Biochemist: The target is a DUF427 domain-containing protein from Chromatiaceae, possibly just one domain of it: MKPSQVAIERARGLWAYRGQQRPPFAIEPKAGQESVWDYPRPPAYVPDRRNVEVYAGDTLLVRTEQSIRALETGSPPTFYLPADQVDQARLIKSPQRSFCEWKGEAEYFHVVMHAGRIENALWRYPHALDDAVIIAGYYACYPSLLHCLVDGETVRPQAGGYYGGWVTDEVIGPFKGEPGTGHW

The starting design is a 68-residue minibinder: MTLQEMFEDLARFSPALRIAYADEFAEQNPNITILSFDRKTLIITVRDGDEVLVLDADQHTLKKYGDQ

Co-folded model of the target and the binder:
């Protein structure tokens, strides 16, 4: 069932960390790094011109220089990929859904390969809420399930089952997602 | 909507939304009281009439308080 607008607004109000001040446990960034604790709430959506590639096994699924990074306090960026640069013929819609108080309802996709499929590997927000409209219909994916690269750097996954943030050397945490970080 | 149905939705929701959604459910159901939210673990303890239940959406468990 979809949450009410009142529940969405209440959820948006529960976060203490909003990028206004780094918490004391935040690691100091080096030159060329971003602290994820400087990222805002509500999230920012920032175009990124770097070369992004995504593979399912050895099969290229995405190549784009037109990604959008979703930046939210405490998380590594999620890269949103324009639909016309994703090999959509390999995607099957999943019955799985999720709901984010900032972005709205997500729909999920399996990736079909010659010898099987990778379940629930991608999602998108077809009816994105508020400022997230800029990523409406863009695909995001889990680096734990697909091989993702940014300018040739292999992306590492964010911990936890809900989040699909892309960890690269340019970002520094600690990152939310480990047990005990639900309030981050 | 039933408590079981509300519980089944929680795993699909972001952490903050789980709390707000459960609160809204309890406001609409007078026999339900939210006794505690653990914001770190996201475990919710509720009173449902005469019973106290522990809801862990990530583990898919809904148990009577004190049960293993």
């Amino acid at each position: 069932m979809k949450p009410s607008q009142v529940a969405i607004e209440r959820a948006r109000g529960l976060w203490a960390y909003r990028g206004q001040q780094r918490p004391p446990f935040a690691i100091e960034p080096k030159a060329g790094q971003e602290s994820v604790w400087d990222y805002p709430r509500p999230p920012a959506y920032v175009p990124d011109r770097r070369n992004v590639e995504v593979y399912a096994g050895d099969t290229l699924l995405v190549r784009t220089e037109q990604s959008i990074r979703a930046l939210e306090t405490g998380s590594p960026p999620t890269f949103y990929l324009p639909a016309d640069q994703v090999d959509q013929a390999r995607l099957i819609k999943s019955p799985q859904r999720s709901f984010c108080e900032w972005k709205g309802e997500a729909e999920y996709f399996h990736v079909v390969m010659h010898a099987g499929r990778i379940e629930n590997a991608l999602w998108r927000y077809p009816h994105a809420l508020d400022d997230a409209v800029i990523i409406a219909g863009y695909y995001a994916c889990y680096p734990s399930l697909l091989h993702c690269l940014v300018d040739g750097e292999t992306v590492r996954p964010q911990a936890g089952g809900y989040y699909g943030g892309w960890v690269t050397d340019e970002v520094i945490g600690p990152f939310k997602g480990e047990p005990g970080t639900g309030h981050w | 909507m039933t408590l079981q149905e509300m519980f089944e939705d929680l795993a699909r929701f972001s952490p903050a939304l789980r709390i707000a959604y459960a609160d809204e459910f309890a406001e609409q159901n007078p026999n339900i009281t939210i006794l505690s939210f653990d914001r770190k673990t996201l475990i919710i303890t509720v009173r449902d009439g005469d019973e106290v239940l522990v809801l862990d959406a990530d583990q898919h468990t809904l148990k009577k308080y004190g049960d293993q």

Where do they meet?

Structural biologist: The binder's second helix lies against the target's N-terminal stretch, from Pro3 to Trp15. The binder segment just before that helix pairs with the target strand at Phe99, and a later binder loop meets target Gly180 to His183. Every structure and outcome here is a computed prediction, with no laboratory measurement behind it.

Biochemist: What is the net effect on binding of K40E?

Structural biologist: A predicted net loss. Binder Lys40 rests against target Gly180 and His183 and makes a backbone hydrogen bond with Gly182. Glutamate, shorter and oppositely charged, keeps only the Gly180 contact, so the loop appears less well seated.

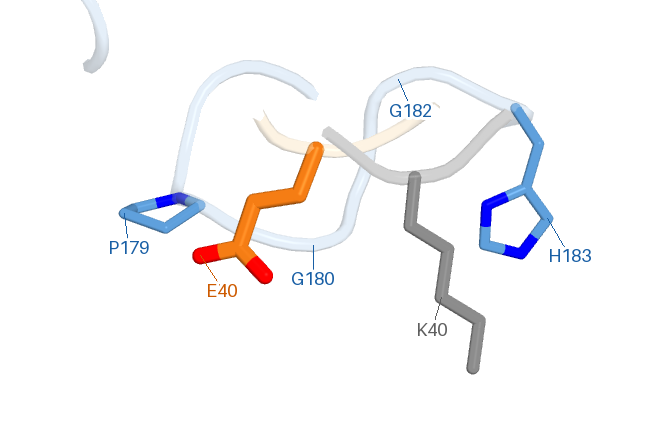
K40E near target Gly180, Gly182 and His183, with the old side chain gray, the new one orange and target residues blue. The close-ups each come from a single predicted structure, whose polar contacts are dashed; the discussion ignores those that don't recur across predictions.

Biochemist: With A16L, would the binder hold the target more firmly?

Structural biologist: No, less firmly, the prediction says. Binder Ala16 nestles against target Ala11, Leu14 and Trp15. With leucine there is no reliable docking arrangement to inspect, though its forked side chain may fit this spot poorly.

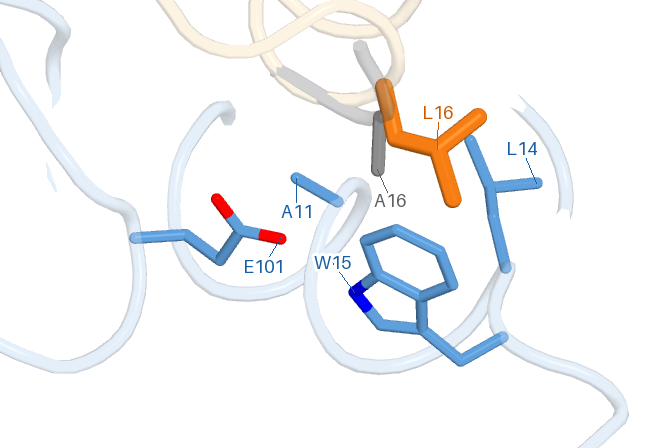
A16L beside target Ala11, Leu14 and Trp15.

Biochemist: Does F13I tend to improve or spoil binding?

Structural biologist: It is predicted to improve it, and becomes the running best. Binder Phe13, in the loop before the second helix, touches target Pro3 and Phe99; isoleucine touches target Met1 instead. Binder Arg12 gains contacts with target Gln96 and Ser98, and binder Pro15 with target Tyr162, while the helix loses some packing on target Ala11 and Leu14. Removing the ring may let the loop settle along the target strand.

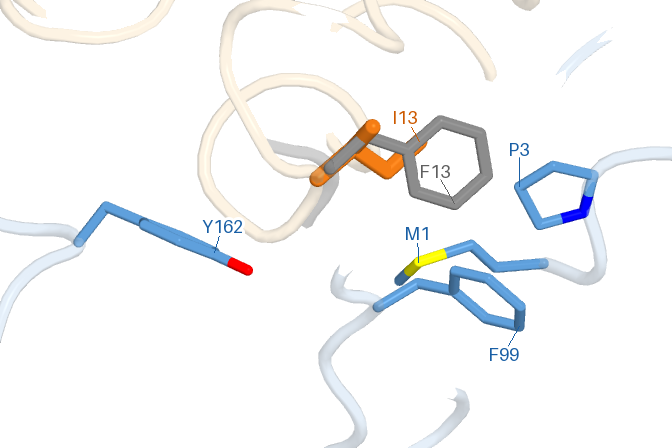
F13I among target Met1, Pro3, Phe99 and Tyr162.

Biochemist: What does K40E do on this new background?

Structural biologist: It gives a net loss in modelled binding again. This time glutamate keeps lysine's contacts with target Gly180, Gly182 and His183, so the contacts leave the loss unexplained.

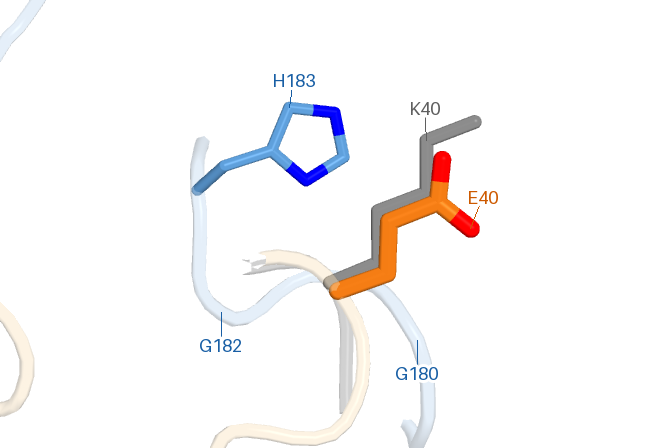
K40E alongside target Gly180, Gly182 and His183.

Biochemist: Would L17I with Y21N give a firmer hold?

Structural biologist: No, a much weaker one is predicted. In the second helix, binder Leu17 sits among target Pro3, Ala7, Ile8, Ala11, Phe99 and Glu101, while binder Tyr21 covers target Met1 and Pro3. The variant has no dependable placement. Branching near the backbone and losing an aromatic ring could each disturb this largely hydrophobic patch.

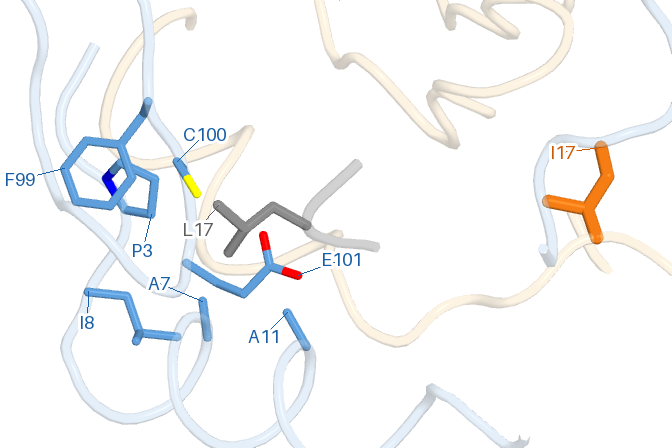
L17I, laid onto the earlier design's pose, near target Pro3, Ala7, Ile8, Ala11 and Phe99.

Biochemist: Does Y21I alone help or harm binding?

Structural biologist: It harms predicted binding greatly, leaving the docking uncertain. Isoleucine is hydrophobic but lacks tyrosine's reach and flat face, which I infer are needed against target Met1 and Pro3.

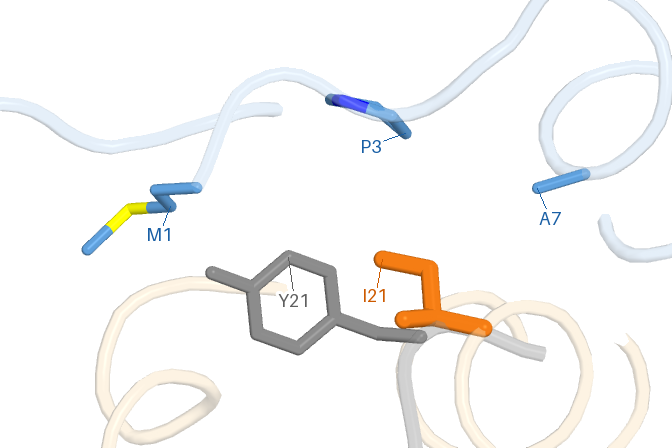
Y21I near target Met1, Pro3 and Ala7.

Biochemist: What is the net effect of P15I with A16R?

Structural biologist: A large computed loss, with no trustworthy pose. Binder Pro15 starts the second helix against target Tyr162 and Tyr163, and binder Ala16 meets target Ala11 and Trp15. Losing proline's rigidity or putting a charge in that nonpolar spot could be responsible; the pair cannot tell us which.

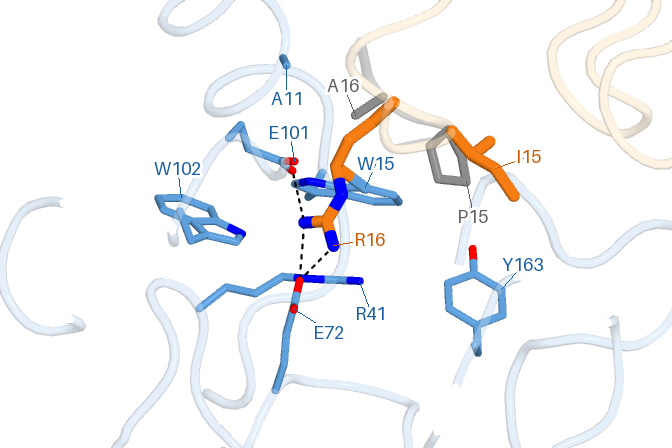
P15I and A16R near target Ala11, Trp15, Glu101 and Tyr163.

Biochemist: Would K40Q make the binder hold more firmly?

Structural biologist: No, less firmly in the prediction. Glutamine still touches target His183 but gives up lysine's Gly180 contact and Gly182 backbone bond. Binder Arg12 gains a hydrogen bond to target Gln96, apparently too little to compensate. A negative charge is therefore not the only way to do worse here.

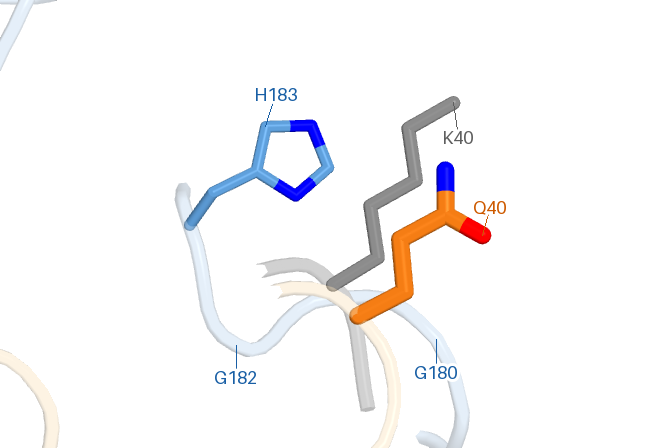
K40Q beside target Gly180, Gly182 and His183.

Biochemist: Do R12S and E24H together improve or spoil binding?

Structural biologist: They are expected to spoil it badly, and the binder has no settled position. Binder Arg12 lies along target Met1, Gln96 and Ser98, hydrogen-bonding to the backbone at Arg97 and Phe99. Serine is too short to cover that stretch. Binder Glu24, meanwhile, supplies a hydrogen bond to target Ser4, so two anchors change at once.

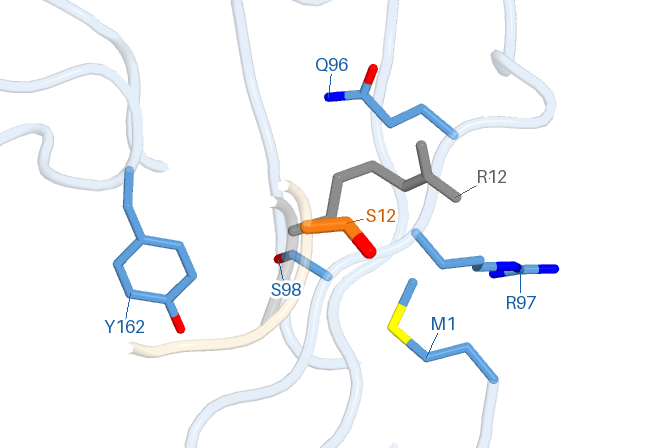
R12S, laid onto the earlier design's pose, near target Met1, Gln96, Arg97 and Ser98.

Biochemist: And the net effect of E24H by itself?

Structural biologist: A predicted loss, though a smaller one. Histidine makes no lasting contact where glutamate bonds to target Ser4. The helix also loses binder Ala20's packing on target Ala7 and Arg10, and binder Asp23's salt bridge to Arg10, despite new hydrogen bonds elsewhere. Glutamate probably pins this end of the helix, and the milder outcome suggests R12S adds harm in the pair.

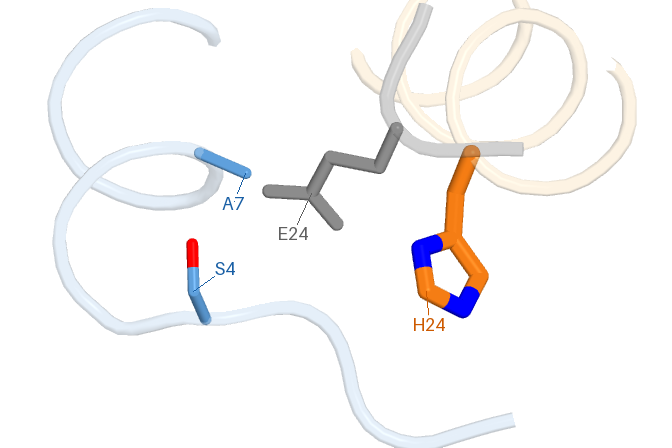
E24H near target Ser4 and Ala7.

Biochemist: Would D9T with A20Q tighten the hold?

Structural biologist: No, the modelled hold is looser. In the binder's first helix, threonine loses Asp9's contact with target Met1. Binder Gln20 keeps alanine's packing on target Ala7 and Arg10 and adds a hydrogen bond to Ala7's backbone. However, the salt bridge to Arg10 goes, as do some contacts with target Tyr162 and Tyr163. Neither mutation can be blamed alone.

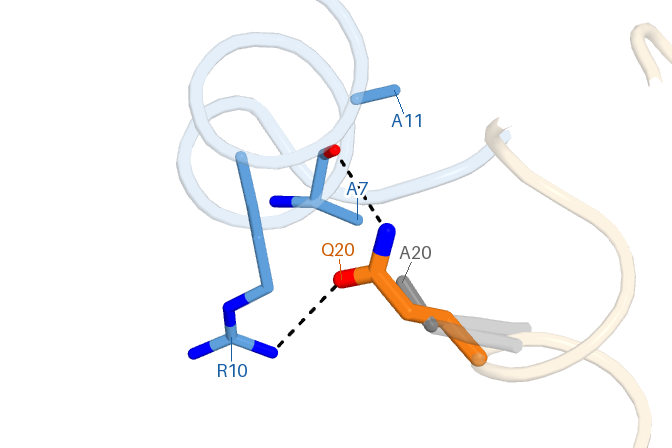
A20Q beside target Ala7, Arg10 and Ala11.

Biochemist: Does A20V tend to improve or spoil binding?

Structural biologist: It spoils it severely in the prediction, and no convincing pose emerges. Binder Ala20 fits close against target Ala7 and Arg10. Valine branches right beside the backbone, which suits helices poorly and may crowd this junction in a way flexible glutamine can avoid.

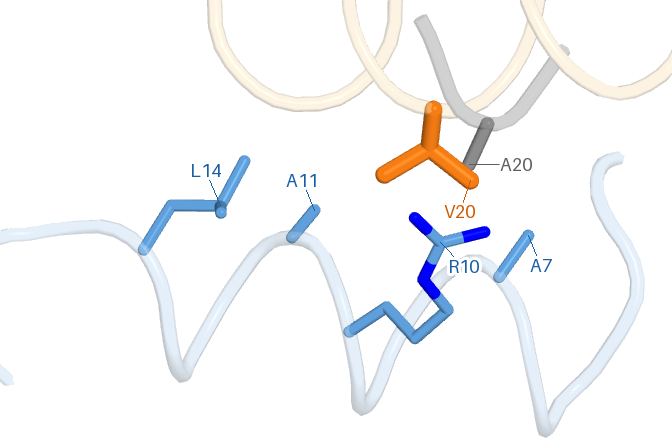
A20V near target Ala7, Arg10, Ala11 and Leu14.

Biochemist: What is the net effect of A16M?

Structural biologist: A net gain in predicted binding, so it joins F13I in the running best. Where alanine touches target Ala11 and Trp15, methionine reaches Leu14 and Trp15. Given leucine's result on the starting design, shape seems to matter: an unbranched, flexible, nonpolar chain can bend to fit.

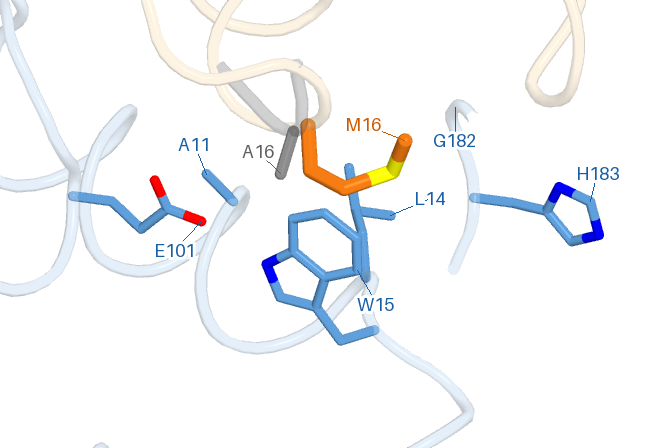
A16M beside target Ala11, Leu14, Trp15 and His183.

Biochemist: Would R39K with K40E hold the target more firmly?

Structural biologist: No, about as firmly by prediction, so the running best stays. Binder Lys39 keeps arginine's backbone bond with target His183 but loses its hydrogen bond to the backbone of target Leu14. Binder Glu40 retains lysine's contacts, and binder Met16 gains one with His183. Why K40E is tolerated in this setting is unclear.

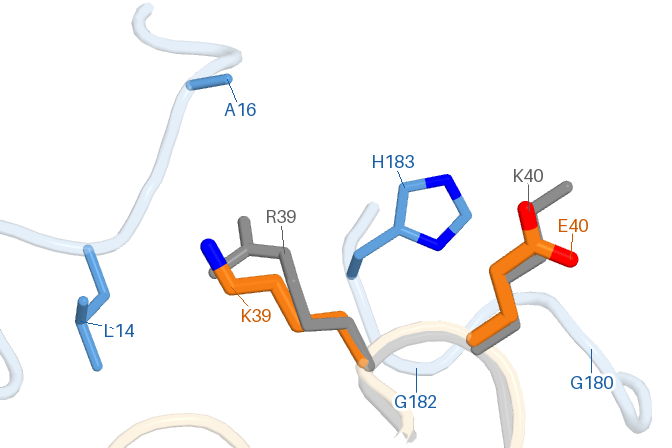
R39K and K40E near target Leu14, Gly180, Gly182 and His183.

Biochemist: Do D9W and S14Y together help or harm binding?

Structural biologist: They help computed binding, and both enter the running best. Binder Asp9 only touches target Met1; tryptophan hydrogen-bonds to that residue's backbone and lies on target Arg97 and Ser98. Binder Tyr14 keeps serine's backbone bond with target Phe99 and trades a hydrogen bond to target Glu101 for one to Glu72. It also packs against target Trp15, Glu72, Cys100, Glu101 and Tyr163. Both rings plausibly fill unused space, but their shares cannot be separated.

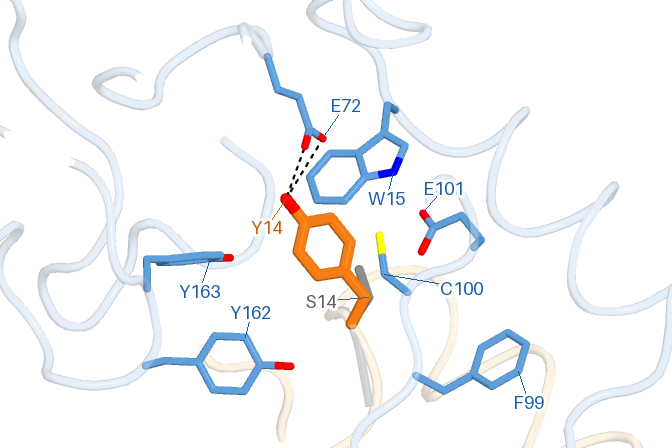
S14Y among target Trp15, Glu72, Phe99, Cys100, Glu101 and Tyr163.

Biochemist: What is the net effect of P15E?

Structural biologist: A large predicted loss, with the docking left in doubt. Binder Pro15 now rests on target Trp15. Glutamate swaps a rigid, nonpolar ring for a flexible, charged chain, which probably suits these aromatic surroundings poorly.

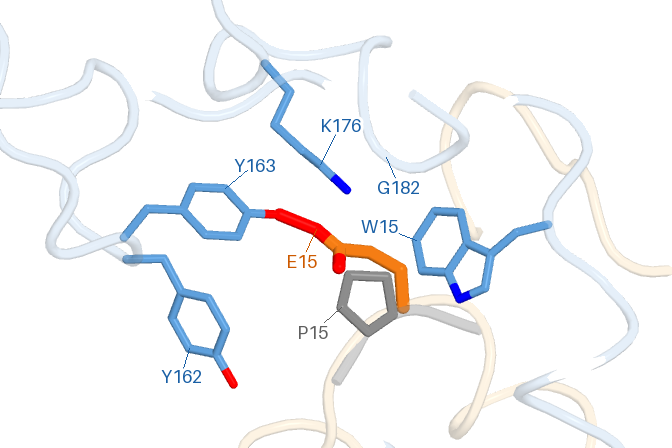
P15E near target Trp15, Tyr162 and Tyr163.

Biochemist: Which design is best overall?

Structural biologist: The one carrying D9W, F13I, S14Y and A16M, which has a confidently modelled interface and far better predicted binding than the start: MTLQEMFEWLARIYPMLRIAYADEFAEQNPNITILSFDRKTLIITVRDGDEVLVLDADQHTLKKYGDQ

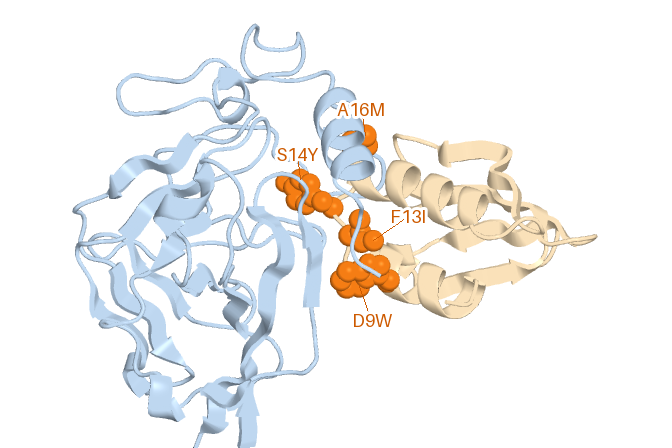
The final complex, with the target pale blue, the binder pale orange and side chains that differ from the start as orange spheres.

Biochemist: So what does this target want from a binder?

Structural biologist: The predictions favor a close-fitting, mostly nonpolar helix face against the target's N-terminal stretch. On the binder, that means rigid Pro15, flexible Met16, Leu17 at the center, small Ala20 and aromatic Tyr21. Acidic Asp23 and Glu24 secure the far end through target Arg10 and Ser4.

Along the target strand, they favor the binder's long Arg12, isoleucine over phenylalanine at 13, and the aromatic pair Trp9 and Tyr14, with positions 12 and 14 bonding to target Phe99 through the backbone. Binder Arg39 and Lys40 hold target Gly180 to His183, although Lys39 with Glu40 does about as well in the one setting tried.

On the binder, the predictions argue against glutamate at 15, leucine at 16, valine at 20, isoleucine at 21, histidine at 24, and glutamate or glutamine as a lone change at 40. Hydrophobicity alone is not enough, because each side chain also seems to need the right shape.